Mutating a minibinder against a bacterial DUF1036 domain-containing protein

The target was a bacterial DUF1036 domain-containing protein.

Target sequence: MQGAARAEFSVCNQSFDVMNVAVGRLHHDKFRTQGWWKIGPNQCASVIQDPLKSRYVYVFAKDVFGKELLNGSVPMCISPNYFVIDGEMDCLVRGFLLAKFIEVDTHKTQRWTIFITGQPN

Starting binder sequence: MSLEELIRELAREALREALELIEENEDDEIVGIRAKLRYEGNILEIIFYVTLRDEDGEEEYTFPVSFILIQ

Predicted structure:
Amino acid sequence: MQGAARAEFSVCNQSFDVMNVAVGRLHHDKFRTQGWWKIGPNQCASVIQDPLKSRYVYVFAKDVFGKELLNGSVPMCISPNYFVIDGEMDCLVRGFLLAKFIEVDTHKTQRWTIFITGQPN
Amino acid sequence: MSLEELIRELAREALREALELIEENEDDEIVGIRAKLRYEGNILEIIFYVTLRDEDGEEEYTFPVSFILIQ
């Protein structure tokens, strides 16, 4: 039971600064993006709590100054405040912002943990 | 932290997840363990595969963990 309550997709901040995270995934035949999880240093957030049904999950992270952390390549919609956005097209026309998400291949597993960390010294 | 230390941390985390599954299924027989490690772009990942056997047959479980490096 406790194992089933753990996140199906978790994001852990292994850096020295707070980061804001958004995720994207296929949800009921539409791409959905959600944000924000504010994750402190050495903290984790369960960003998807149901079994992963698609192979790919998309992650965007920025620091407290708005600097993009991951250099993603897949454009999807975000908003400055807490958001749930259905559809990845026409973000600006719909009043949203564009952000470049990094694509994560989950290999169709039910559970995945991502650690976001600084460059090796 | 060096790249070597990151690889060690990744392996430890993936193994920890796998061991928790084994403890939750203590009556099952462990019949296989394998792993894949991949480093590509700014993503370092490992996937552990554990095969457990019970009276109904074998099932393979996966424990994927990755590091995404800040650019």

All structures and binding outcomes described here were computed, and none was measured.

The first design carried the binder mutations E13L/L21F and was expected to enhance affinity greatly. Both lay in helix 1. L13 rested against target F115, as E13 had, while position 21 made no consistent contact before or after. Leucine probably suited the aromatic ring better than a charged glutamate, although the effects of the two mutations could not be separated. This became the working design.

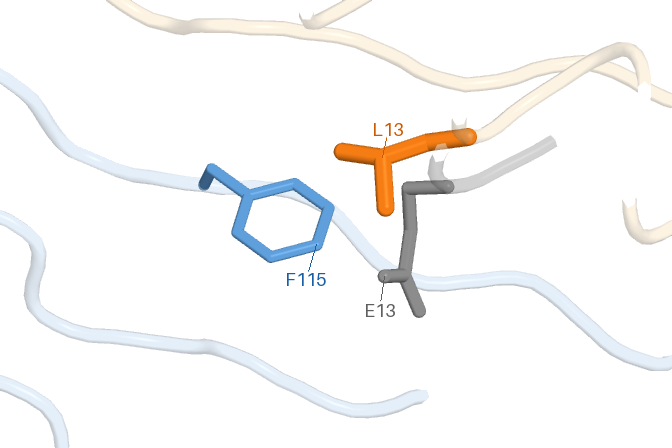
E13L beside target F115, with the old side chain in gray, the new one in orange and the target in blue. Throughout, dashed lines are the polar contacts of just the one model drawn; the discussion ignores those that don't recur across predictions.

Adding I43L/I70A was expected to reduce affinity sharply. In strand 2, L43 lost the contact I43 had made with target I102. In the C-terminal loop, A70 kept the backbone hydrogen bonds to target T117 and Q119 but no longer packed against target L69, I116 and T117. A methyl group was probably too small to cover this largely nonpolar patch. Neither mutation was kept.

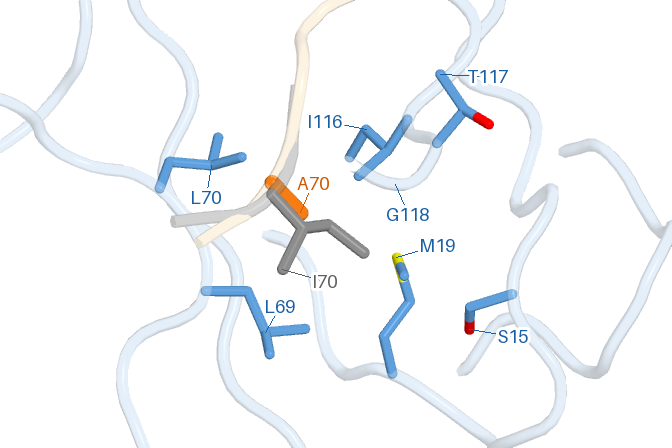
I70A among target residues including L69, I116 and T117.

E9K, a charge reversal in helix 1, was expected to reduce affinity. Neither the glutamate nor the lysine held a steady contact with the target, so the contacts offered no explanation. The working design retained E9.

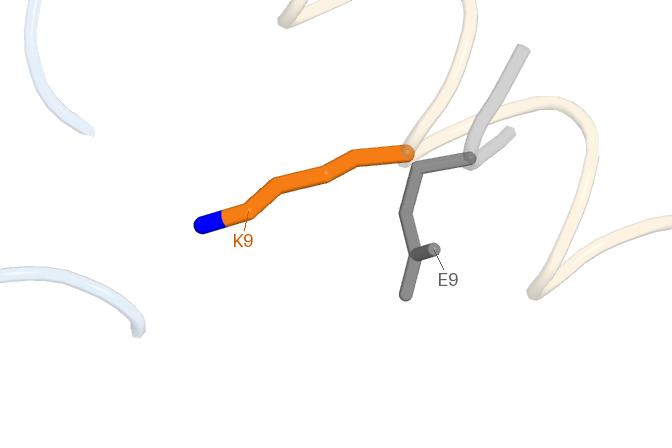
E9K, with no target residue near enough to be drawn.

The combination E9K/Y39Q/P64I was expected to enhance affinity. In strand 3, I64 preserved proline's packing against target H107, T109 and W112 and added backbone hydrogen bonds with target R111 and T113. Proline lacks an amide hydrogen, so replacing it plausibly improved pairing with the target's strand. K9 now hydrogen-bonded to target T117 and the backbone of target Q14, while position 39, in strand 1, stayed out of contact. Since E9K alone had been unfavorable, any benefit from lysine apparently depended on the accompanying changes. All three entered the working design.

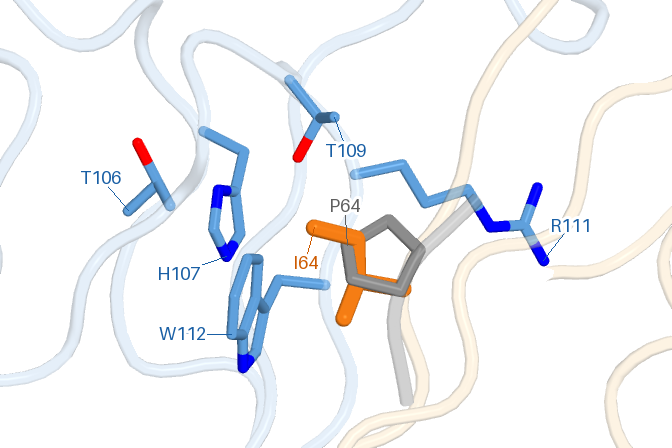
P64I with target T106, H107, T109, R111 and W112.

With T62S, in strand 3, a large reduction in affinity was expected. Both side chains touched target T109, but binder K9 lost its hydrogen bond to target T117 and rearranged its contact with target Q14. Threonine's branched side chain favors strand geometry and may have steadied this segment. T62 was retained.

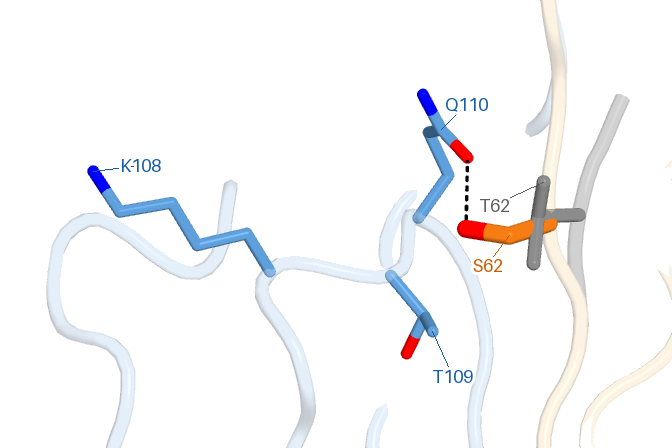
T62S beside target K108, T109 and Q110.

The pair L6Q/I70Y was expected to reduce affinity substantially. In helix 1, Q6 gave up leucine's contact with target P120. Y70 lay against target T117 and Q119, but lost isoleucine's backbone hydrogen bonds and its packing with target L69, I116 and G118. The ring may have been too bulky to fit while the backbones stayed paired. Both mutations were discarded.

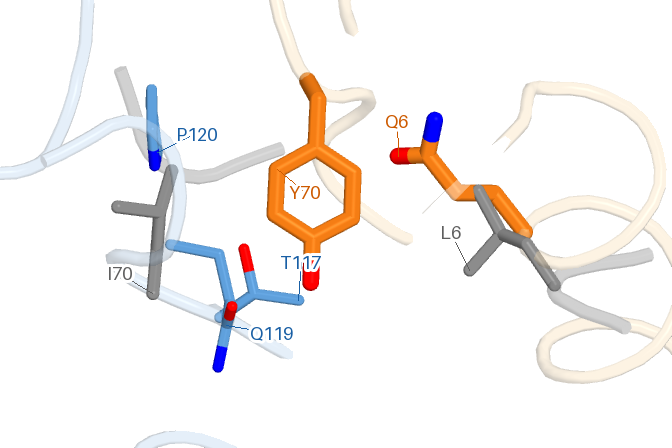
I70Y and L6Q near target T117, Q119 and P120, with the old binder superimposed on the new pose.

In strand 3, L69V was expected to reduce affinity. Valine still touched target Q119, but the hydrogen bond from binder K9 to target T117 disappeared. The shorter side chain may have altered the local fit, and the working design kept its leucine.

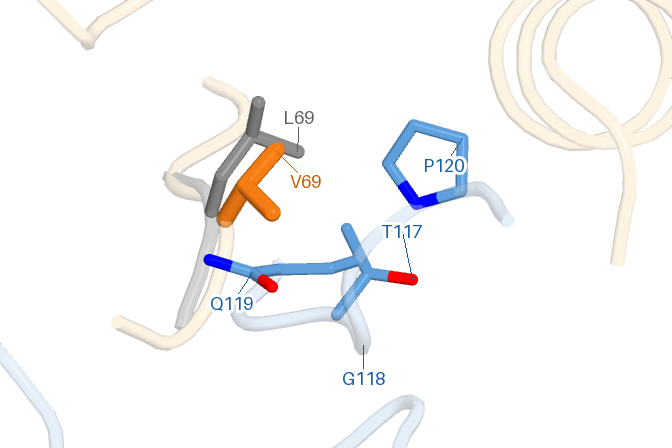
L69V alongside target T117, G118, Q119 and P120.

For E45W/F63Q, the expectation was a steep reduction in affinity. In strand 2, E45 had hydrogen-bonded to target H107 and packed against target W112, and tryptophan did neither. In strand 3, F63 had lain against target R111, whereas glutamine only grazed that region. Aromatic rings often pack well against arginine, so either loss could have mattered. The pair was dropped.

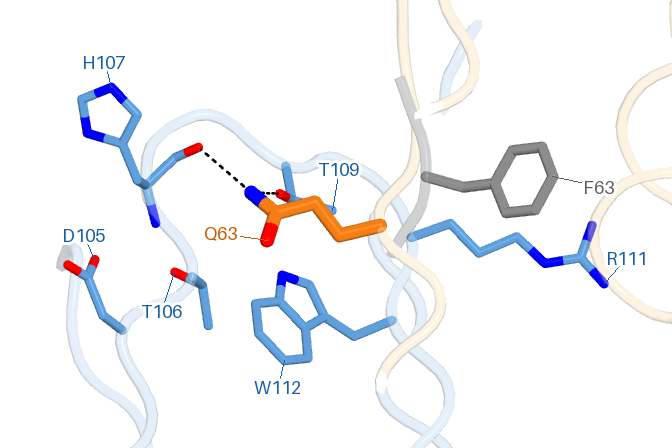
F63Q with target residues including T109, R111 and W112.

The single mutation I70L was expected to reduce affinity. Leucine reached the same target residues, L69, I116, T117 and G118, and kept the backbone hydrogen bonds. The contacts therefore did not explain the result, though isoleucine's branching may have matched the surface more closely. I70 stayed.

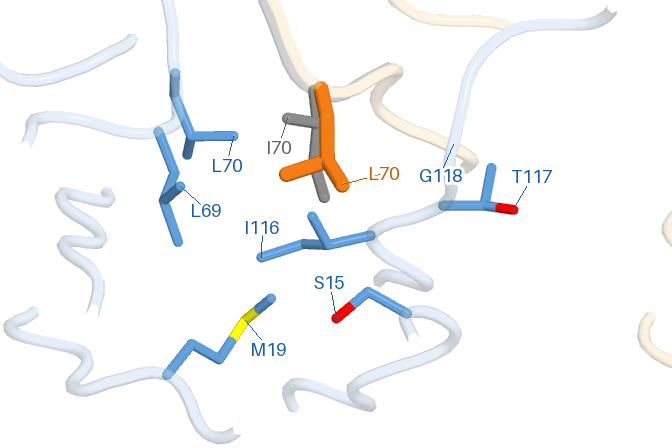
I70L amid target residues including L69, I116, T117 and G118.

L6Y/K9T was expected to leave affinity about the same. Within helix 1, T9 lost lysine's hydrogen bonds to target Q14 and T117, while Y6 maintained contact with target P120 and formed its own hydrogen bond to T117. The gain may have offset the loss. The working design was unchanged.

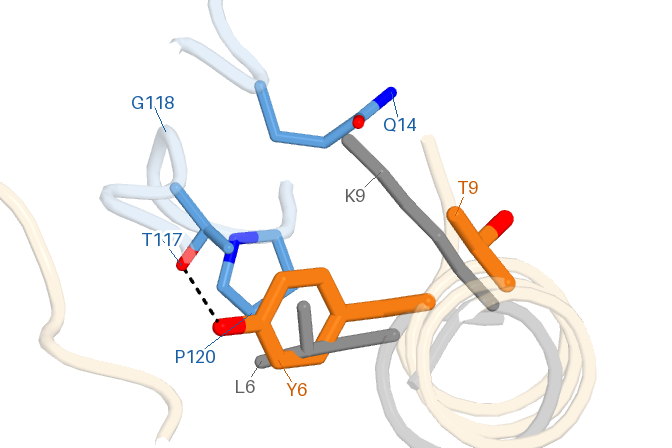
L6Y and K9T near target Q14, T117, G118 and P120.

Reduced affinity was expected for the next design, which combined three mutations.

Wait.

I need to fix: edits before outcome.

I will restate that design properly: N42D/Y61V/I70A was expected to reduce affinity. Loop residue D42 only brushed target N71, and V61, in strand 3, lost tyrosine's contact with target A5. A70 kept its backbone hydrogen bonds and touched target L69, but no longer packed against target I116, T117 or G118. Both smaller side chains plausibly buried less surface, and none of the three mutations was adopted.

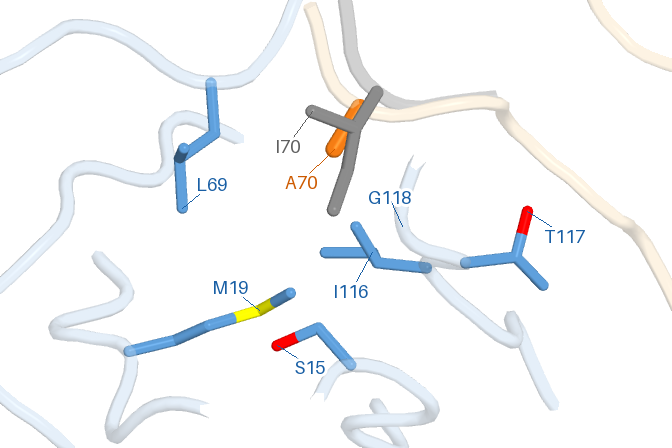
I70A with target residues including M19, L69 and I116.

Introducing E24Y/I43L was expected to reduce affinity greatly. In helix 1, E24 had formed a salt bridge with target R111, which the neutral tyrosine exchanged for contact with target A5. Position 43 made only glancing contacts either way. The lost charge pair was a plausible cause, but I43L had also appeared in an earlier unfavorable design and could have contributed. Both were set aside.

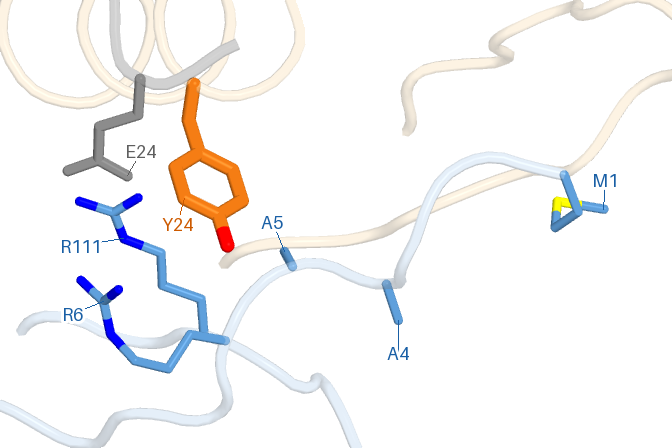
E24Y near target M1, A4, A5, R6 and R111.

The design with N42D/F67L was expected to enhance affinity. In strand 3, L67 kept phenylalanine's contact with target F115 and also reached target T117, as did binder L69. Position 42 had no stable contact in either form. The smaller, flexible leucine may have let the strands settle together, although its contribution was not isolated. Both mutations joined the working design.

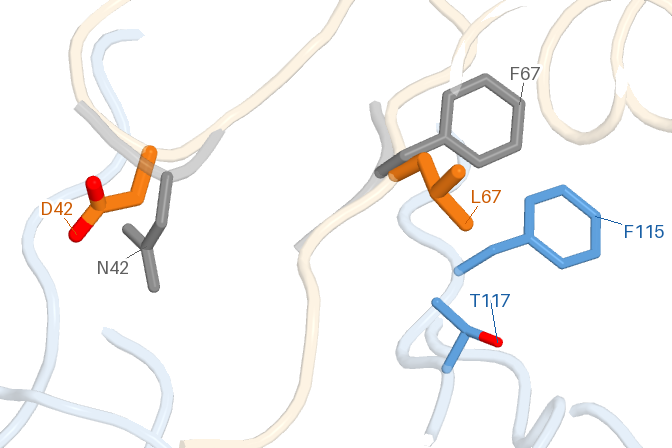
F67L and N42D, shown with target F115 and T117.

With I43W/E60L, affinity was expected to be much reduced. W43 lost isoleucine's light contact with target V104, and L60, in strand 3, merely skimmed target Q110. Hydrogen bonds from binder K9 to target T117 and from binder N25 to target A4 also vanished, suggesting that the binder had shifted, perhaps to accommodate the tryptophan. Neither mutation was carried forward.

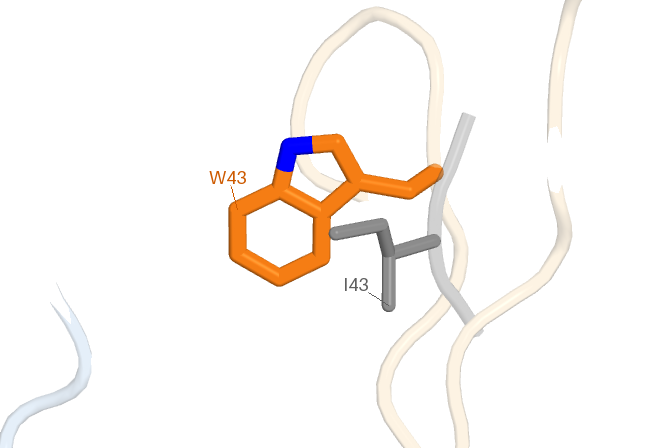
I43W, with the old binder superimposed on the new pose and no target residue near enough to be drawn.

S66A, in strand 3, was expected to enhance affinity. Alanine gave up serine's hydrogen bond to target W112 but still packed against that residue, gained contact with target I114 and preserved the backbone pairing with target T113 and F115. A methyl group apparently suited these nonpolar neighbors better than a hydroxyl. The working design took up the mutation.

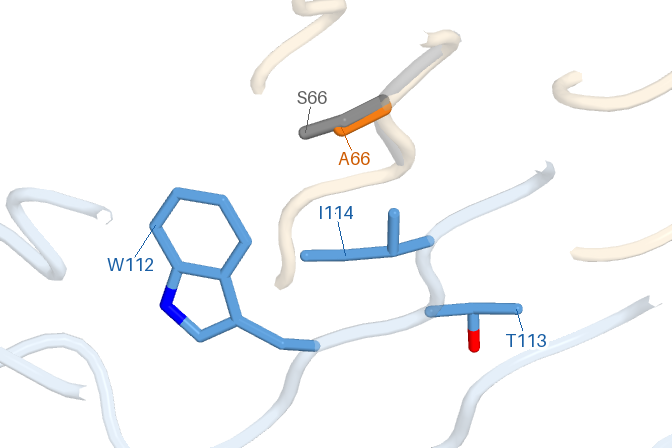
S66A beside target W112, T113 and I114.

Together, E40Y/F63Y/Q71T were expected to reduce affinity sharply. In strand 1, Y40 removed a like-charge approach to target D105 and bonded to its backbone, but lost glutamate's hydrogen bond to target H107. Y63 added a hydrogen bond to target T113. Terminal T71 added one to target L69 while losing contact with target L70, and binder K9 lost its bond to target T117. The new hydrogen bonds seemingly did not repay the losses, and the mutations were rejected.

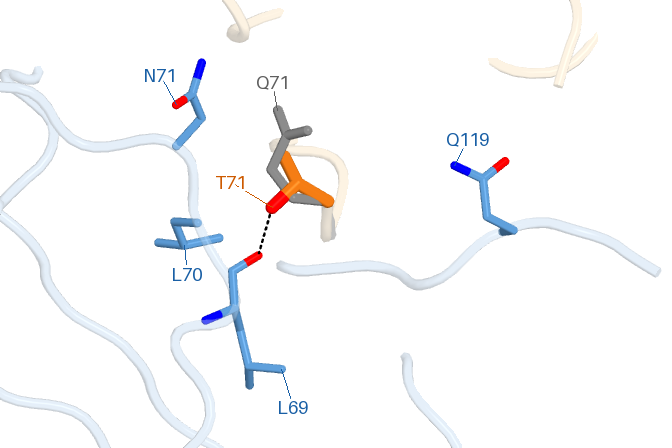
Q71T with target L69, L70, N71 and Q119.

The best design overall carried E9K/L21F/E13L/Y39Q/N42D/P64I/S66A/F67L, which together were expected to enhance affinity greatly over the start.

Final binder sequence: MSLEELIRKLARLALREALEFIEENEDDEIVGIRAKLRQEGDILEIIFYVTLRDEDGEEEYTFIVALILIQ

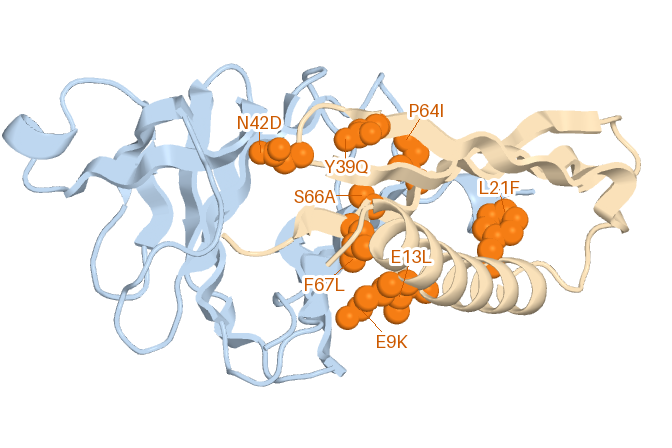
The final complex, with the target in pale blue, the binder in pale orange and side chains that differ from the start as orange spheres.

The predictions favored a binder that paired its backbone with the target strand from R111 to T117, through binder positions 64, 66, 68 and 70. The best design placed fitted nonpolar side chains there: isoleucine at 64, alanine at 66 against target W112 and I114, and isoleucine at 68 and 70. Around this strand, the favored designs had leucines at 13 and 67 against target F115, threonine at 62, phenylalanine at 63 and glutamate at 24 near target R111, and glutamates at 40 and 45 near target H107 and W112. Lysine at 9 was favored only in combination. The predictions argued against shrinking binder T62 or L69 and against replacing I70, and, less directly, against altering I43 or trading the charged contacts for aromatic bulk.